The target is a DUF1488 family protein from Lichenihabitantaceae.

Target sequence: MPLTHIDEPGEVDAFGVRFTMEERGHRVRCHVFRSAITATADRRAASDADLLEMFQACRGVLERHASSLYDAGHRNPWIEAIVIRT

Starting minibinder sequence: MDFKKYEKQIDSMNKEEVRDYLEKLLAFVRRNGFKKHEKEIIKILKRAYKKDPKLVERFIEFIQ

Predicted structure:
């Protein structure tokens, strides 16, 4: 089953952005690495606040990748830069 | 992952470079497990701890 969007903000942590999606009402914790966000937005982040803004702007694309990883068996998807570029 | 090469290079890295490297290490650990390369990873974390203790503490939280 694919993951669906939850209208909750992401949270910046040491290695990227943590965000929540859901499967039939069950919350699923997802992560995206900093390098995956910068690869998607095609620029560097100037700050953690900028990184979060970049995440929110690219969220649709990133959530689609998280859903694909979940369908492939990753119970808590972590989006890497390799996934974006491949 | 060339653990031996990066073990020495960490001493010359700034905090941003250490974060970039630990990000790659975290991705590697999530794919392969911590236990497989435990000794090498611990050596790297000990050196990184001298550069950015809080970052290493966050790394450890993610590998549990």
């Amino acid at each position: 089953m694919p993951l669906t969007h939850i209208d909750e903000p992401g949270e910046v942590d040491a290695f990227g952005v943590r965000f929540t999606m859901e499967e039939r009402g069950h919350r699923v914790r997802c992560h995206v690495f900093r390098s995956a966000i910068t690869a998607t937005a095609d620029r560097r982040a100037a700050s953690d606040a900028d990184l979060l803004e970049m995440f929110q702007a690219c969220r649709g694309v990133l959530e689609r990748h998280a859903s694909s990883l979940y369908d492939a068996g990753h119970r808590n998807p972590w989006i890497e830069a390799i996934v974006i570029r491949t | 992952m060339d653990f031996k090469k990066y073990e020495k290079q960490i001493d010359s890295m700034n905090k941003e470079e250490v974060r970039d490297y630990l990000e790659k290490l975290l991705a590697f650990v999530r794919r392969n497990g911590f236990k497989k390369h435990e000794k090498e990873i611990i050596k790297i974390l000990k050196r990184a701890y001298k550069k950015d203790p809080k970052l290493v503490e966050r790394f450890i939280e993610f590998i549990q």

All structures and changes in binding described here are computed predictions rather than measurements.

## Step 1: positions 19 and 55

The binder receives R to L at position 19, in helix 2, and L to Q at position 55, in helix 4. R19 lies against the like-charged target R34, and L55 touches F15 in a target loop. In the prediction, the mutant looks like a large step backward, and the starting design remains the parent sequence. No reliable binding pose emerges. A polar amide may suit F15 poorly, but either mutation could be responsible.

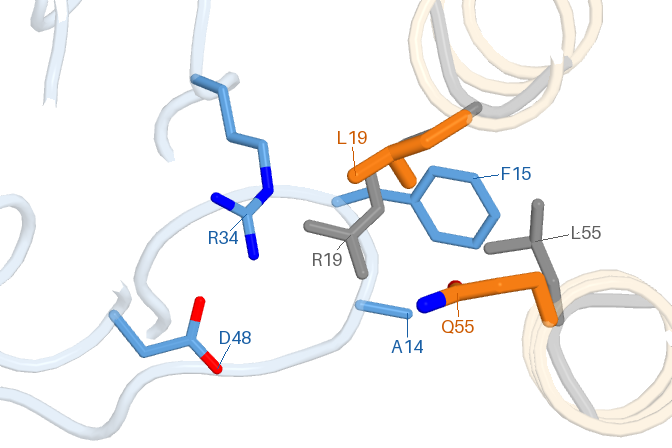
R to L at position 19 and L to Q at position 55 (old side chains gray, new orange), with target A14, F15, R34 and D48 in blue. Only one of the repeated predictions is pictured each time, with dashes for its possible hydrogen bonds; some don't hold up in repeat predictions, and the text doesn't count them.

## Step 2: positions 47 and 58

R to K at position 47 alters a helix 3 residue without persistent target contacts, while R to N at position 58 alters a helix 4 residue touching target A14. Taken together, they appear neutral for predicted binding and are not kept. N58 still meets A14, and binder F62 gains contact with target H31, so a long cation seems unnecessary at position 58.

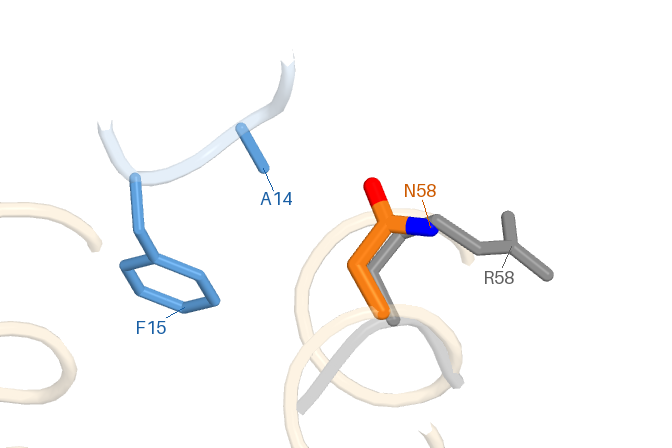
R to N at position 58, with target A14 and F15.

## Step 3: position 23

E to A at position 23 removes a helix 2 glutamate that rests against target F33 and hydrogen-bonds to the backbone and side chain of target S35. Computed affinity declines sharply from the parent sequence, which stands. The variant has no dependable pose, plausibly because a methyl group cannot accept those hydrogen bonds.

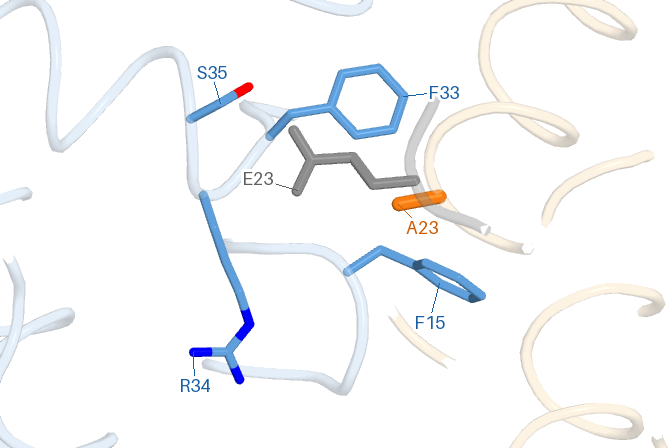
E to A at position 23, with target F15, F33, R34 and S35.

## Step 4: position 30

R to A at position 30 truncates a helix 2 side chain lying against W78 on a target strand. Predicted affinity drops steeply, and the mutation is discarded. No convincing complex forms in the model, suggesting that alanine is too small to cover the indole ring.

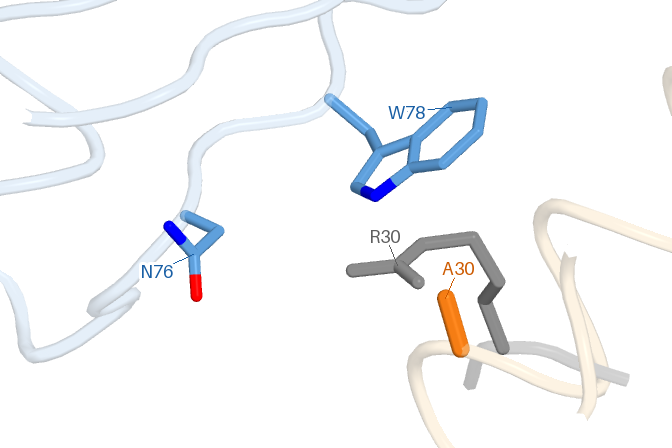
R to A at position 30, with target N76 and W78.

## Step 5: positions 22 and 31

Helix 2 receives L to I at position 22, which touches target F15, and R to E at position 31, which forms a salt bridge with target E80. As modelled, the mutant looks like a step backward and is dropped. Its placement is uncertain. Repulsion from E80 is a reasonable explanation, although isoleucine's branching could also disturb the fit against F15.

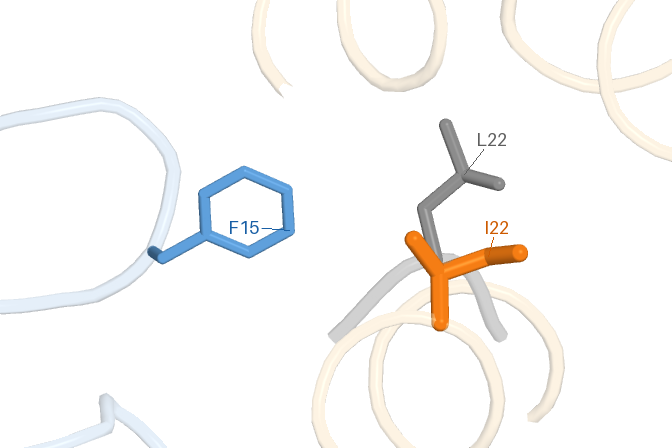
L to I at position 22, with target F15.

## Step 6: position 5

K to E at position 5 reverses a helix 1 charge that has no stable contact with the target. On its own, the mutation appears neutral for predicted binding and is not retained. The glutamate also finds no partner, which probably explains the indifference.

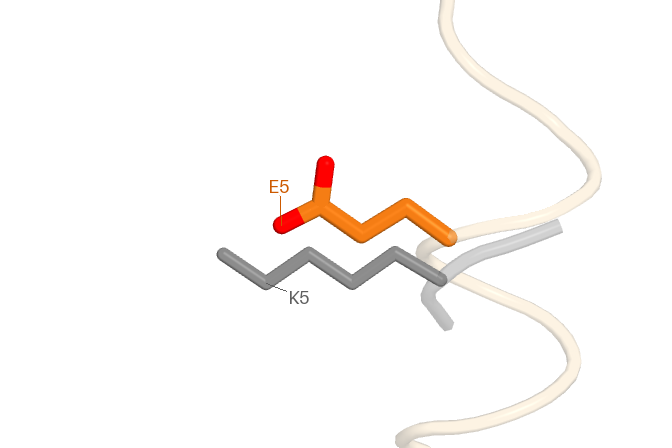
K to E at position 5, with no target residue close enough to draw.

## Step 7: positions 19 and 23

R to D at position 19 places an acid where arginine met target R34, and E to F at position 23 replaces the hydrogen-bond partner of target S35. Computed affinity falls far below that of the parent sequence, which is kept. No trustworthy pose results. Any attraction to R34 may be outweighed by phenylalanine's bulk and inability to bond with S35.

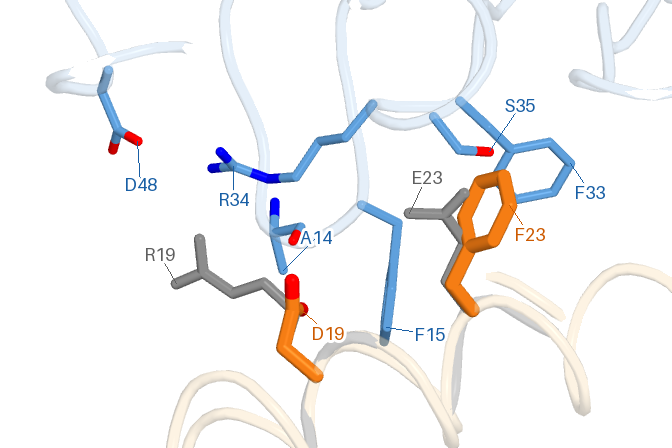
E to F at position 23 and R to D at position 19, overlaid on the parent pose, with target A14, F15, F33, R34, S35 and D48.

## Step 8: amides at positions 19 and 23

R to N at position 19 and E to Q at position 23 neutralize the residues facing target R34 and S35, respectively. Predicted affinity goes down sharply, and neither is kept. The pose is unresolved. Glutamine preserves glutamate's length, so the charge may matter, though the second mutation confounds that reading.

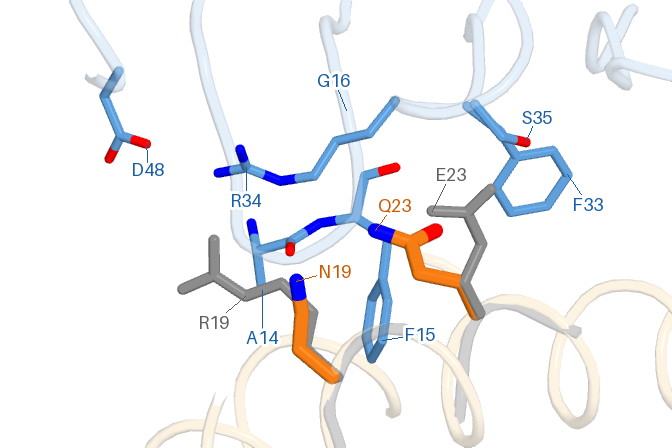
E to Q at position 23 and R to N at position 19, overlaid on the parent pose, with target residues including F33, R34 and S35.

## Step 9: positions 16 and 23

E to Q at position 16 neutralizes a helix 2 residue salt-bridged to target R44, and E to Q at position 23 again alters the partner of target S35. The mutant looks like a major predicted setback and is set aside. It cannot be placed reliably. An amide may replace the carboxylate poorly at S35, and losing the salt bridge could add to the cost.

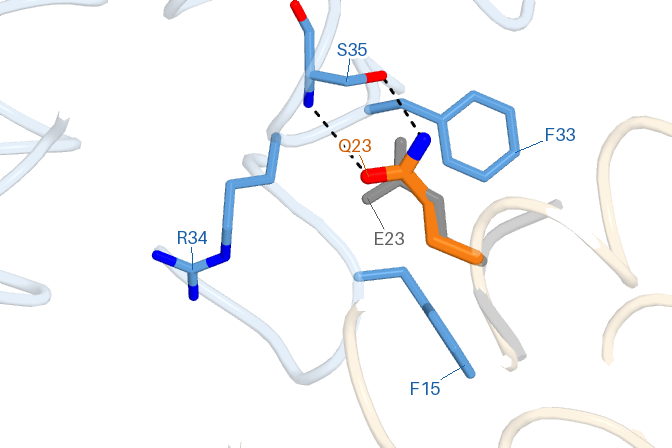
E to Q at position 23, with target F15, F33, R34 and S35.

## Step 10: shorter side chains at positions 19 and 23

R to V at position 19 and E to N at position 23 shorten the residues reaching target R34 and S35. Together they appear to disfavor predicted binding strongly, leaving the parent sequence unchanged. No clear pose is found. Asparagine may fall short of S35, and both replacements generally favor helices less than the originals.

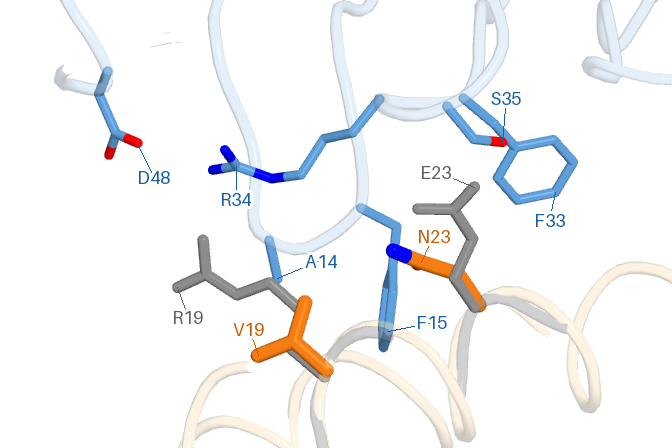
E to N at position 23 and R to V at position 19, overlaid on the parent pose, with target residues including F33, R34 and S35.

## Step 11: positions 27 and 62

A to K at position 27 enlarges a helix 2 residue beside target F33 and E80. F to S at position 62 removes a helix 4 ring touching target D13, F15 and W78. Computed affinity shows a large decline, and both are rejected. The complex is poorly defined, perhaps because lysine crowds a tight space, serine leaves the target's aromatic rings uncovered, or both.

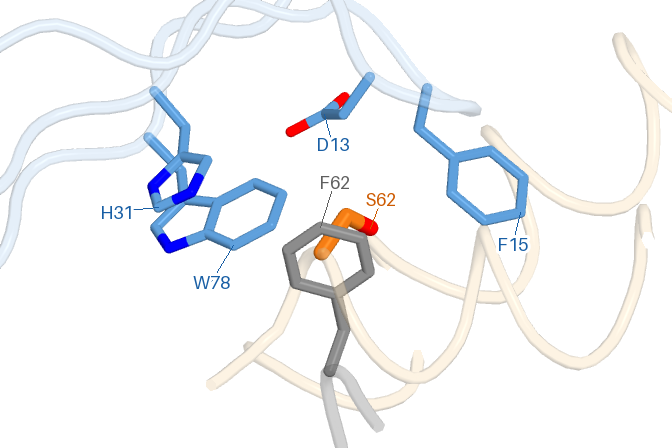
F to S at position 62, overlaid on the parent pose, with target D13, F15, H31 and W78.

## Step 12: positions 30 and 58

R to V at position 30 and R to N at position 58 replace the arginines touching target W78 and A14. Predicted affinity goes up, and the variant becomes the parent sequence. Both contacts persist, and binder F62 again reaches target H31. Since N58 belongs to the neutral pair in step 2, V30 is the likelier contributor. Valine may offer W78 a hydrophobic surface larger than alanine's and less mobile than arginine's.

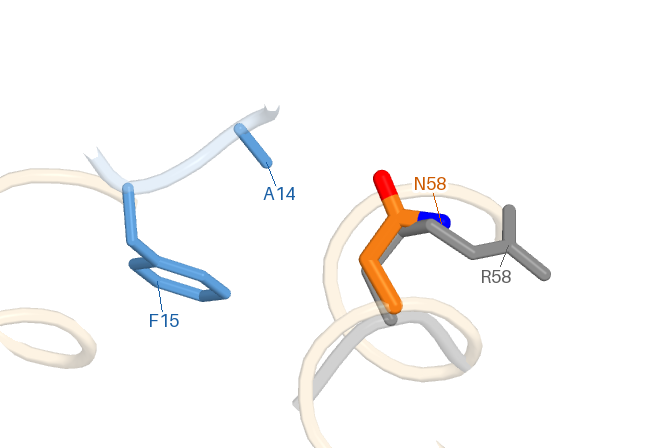
R to N at position 58, with target A14 and F15.

## Step 13: positions 43 and 62

K to R at position 43, off the interface in helix 3, accompanies F to Y at position 62, whose ring meets target D13, F15, H31 and W78. In the model, the mutant looks like an improvement, and both mutations carry forward. Binder R43 remains unengaged, whereas Y62 hydrogen-bonds to D13 and keeps its contacts except F15. Binder N58 now touches D13 and F15 and bonds to the target A14 backbone. These polar interactions probably explain the gain, although tyrosine is not tested alone.

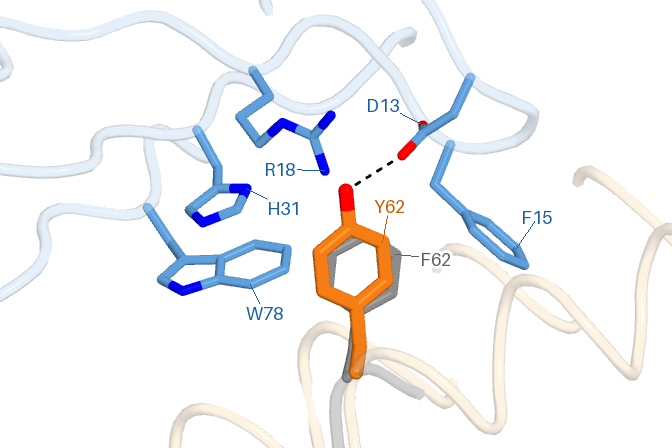
F to Y at position 62, with target D13, F15, R18, H31 and W78.

## Step 14: position 20

D to E at position 20 lengthens a helix 2 acid with no lasting target contact. Taken on its own, it appears to favor predicted binding and joins the parent sequence. E20 forms a salt bridge with target R44, presumably because the extra methylene supplies the reach. Binder R19 also bonds to the target A14 backbone, and binder E23 touches target R34. Binder N58 gains a hydrogen bond to target D13 while losing its packing against A14.

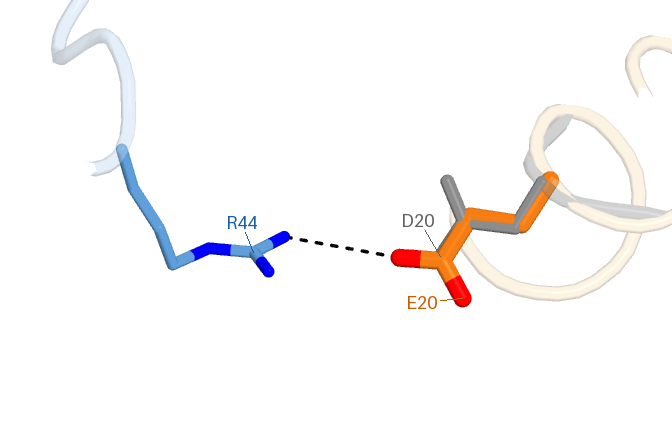
D to E at position 20, with target R44.

## Step 15: positions 23 and 31

E to S at position 23 shortens the residue contacting target F33, R34 and S35, while R to M at position 31 removes the charge paired with target E80. Computed affinity declines greatly, so the parent sequence stays. No credible pose remains. Serine is probably too short to bridge to S35, and methionine cannot form a salt bridge.

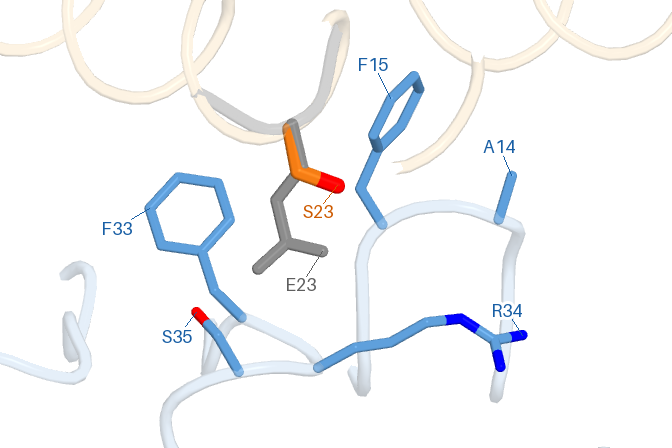
E to S at position 23, overlaid on the parent pose, with target A14, F15, F33, R34 and S35.

## Step 16: positions 8 and 38

K to A at position 8, in helix 1, and E to R at position 38, in helix 3, alter residues without consistent target partners. Predicted affinity stays about the same, and neither is adopted. The replacements are equally unengaged, suggesting that charge matters little here.

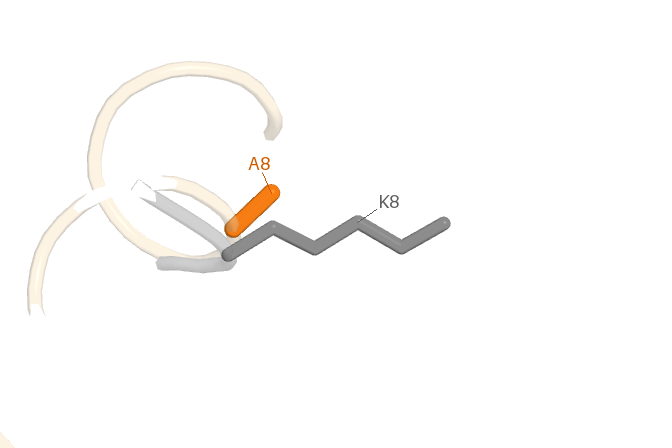
K to A at position 8, with no target residue close enough to draw.

## Step 17: positions 22 and 30

L to I at position 22 and V to A at position 30 change the side chains against target F15 and W78. The mutant looks like a large predicted loss and is discarded. It finds no settled pose. Alanine at position 30 could suffice to explain this, as in step 4, leaving isoleucine's effect unknown.

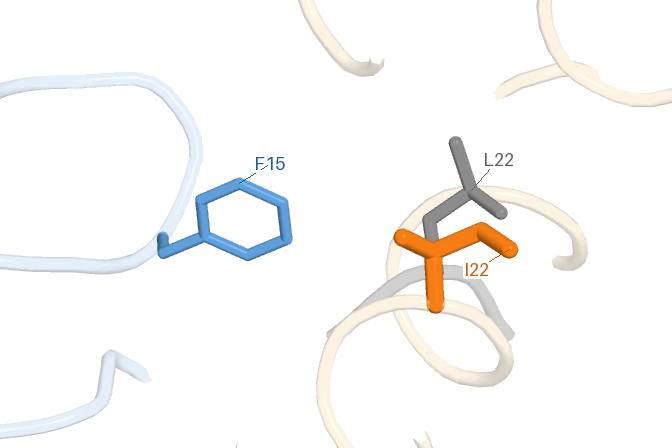
L to I at position 22, with target F15.

## Step 18: positions 20 and 27

E to D at position 20 shortens the partner of target R44, and A to P at position 27 changes the residue beside target F33 and E80. Jointly they appear to disfavor predicted binding heavily and are not kept. The binding geometry is uncertain. Aspartate probably forfeits the salt bridge, while proline may distort helix 2.

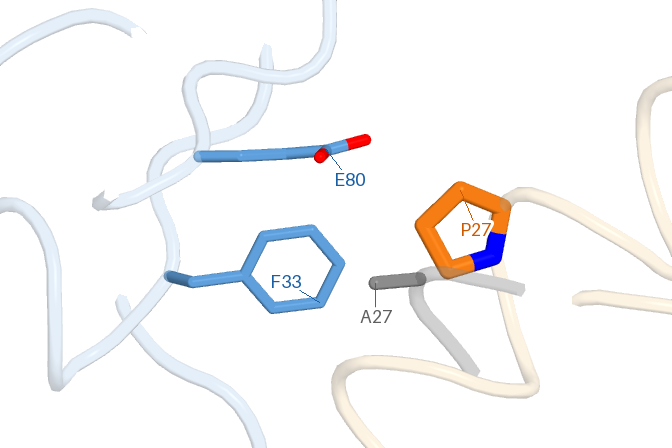
A to P at position 27, with target F33 and E80.

## Step 19: charges at positions 30 and 58

V to R at position 30 restores arginine beside target W78, and N to E at position 58 replaces an amide contacting target D13, A14 and F15. Computed affinity declines from the parent sequence, which is retained. R30 still touches W78, and binder E23 gains a bond to the target R34 backbone. E58 keeps the A14 backbone bond but loses F15 and exchanges the D13 hydrogen bond for a close like charge. That repulsion and the loss of valine may both contribute.

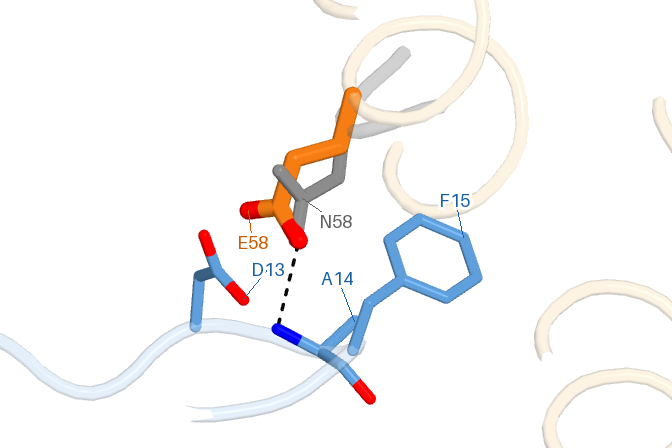
N to E at position 58, with target D13, A14 and F15.

## The resulting design and the target's preferences

The best design is that of step 14, predicted to bind far better than the start. It carries D to E at position 20, R to V at position 30, K to R at position 43, R to N at position 58 and F to Y at position 62.

Final sequence: MDFKKYEKQIDSMNKEEVREYLEKLLAFVVRNGFKKHEKEIIRILKRAYKKDPKLVENFIEYIQ

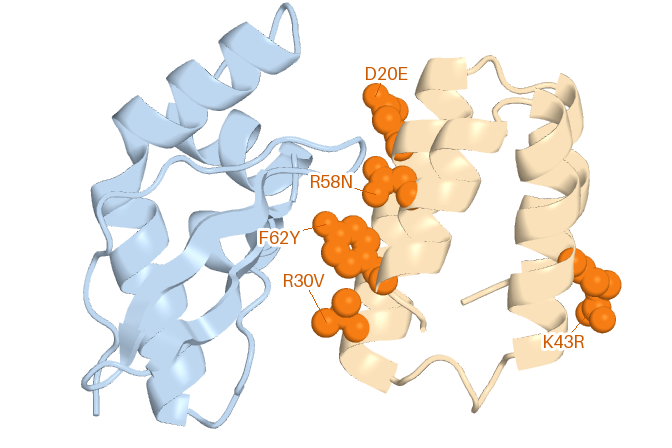
The final complex, with the target pale blue, the binder pale orange and side chains that differ from the start as orange spheres.

The predictions favor a binder whose helices 2 and 4 cover target F15, F33 and W78 with hydrophobic side chains. Binder L22, L26, A27, V30, L55, F59 and Y62 provide this surface, although L26 and F59 are never varied. Around it, the favored polar residues are E23 for target S35, E20 for target R44, R31 for target E80, and the neutral hydrogen-bond donors N58 and Y62 for target D13. Binder R19 persists despite the nearby target R34, but is never tested alone.

The predictions argue most directly against replacing E23 or shrinking position 30 to alanine. Paired mutations also caution against an acid at position 31 or 58, lysine or proline at 27, and glutamine at 55 or serine at 62, where the modelled interface favors nonpolar or aromatic cover.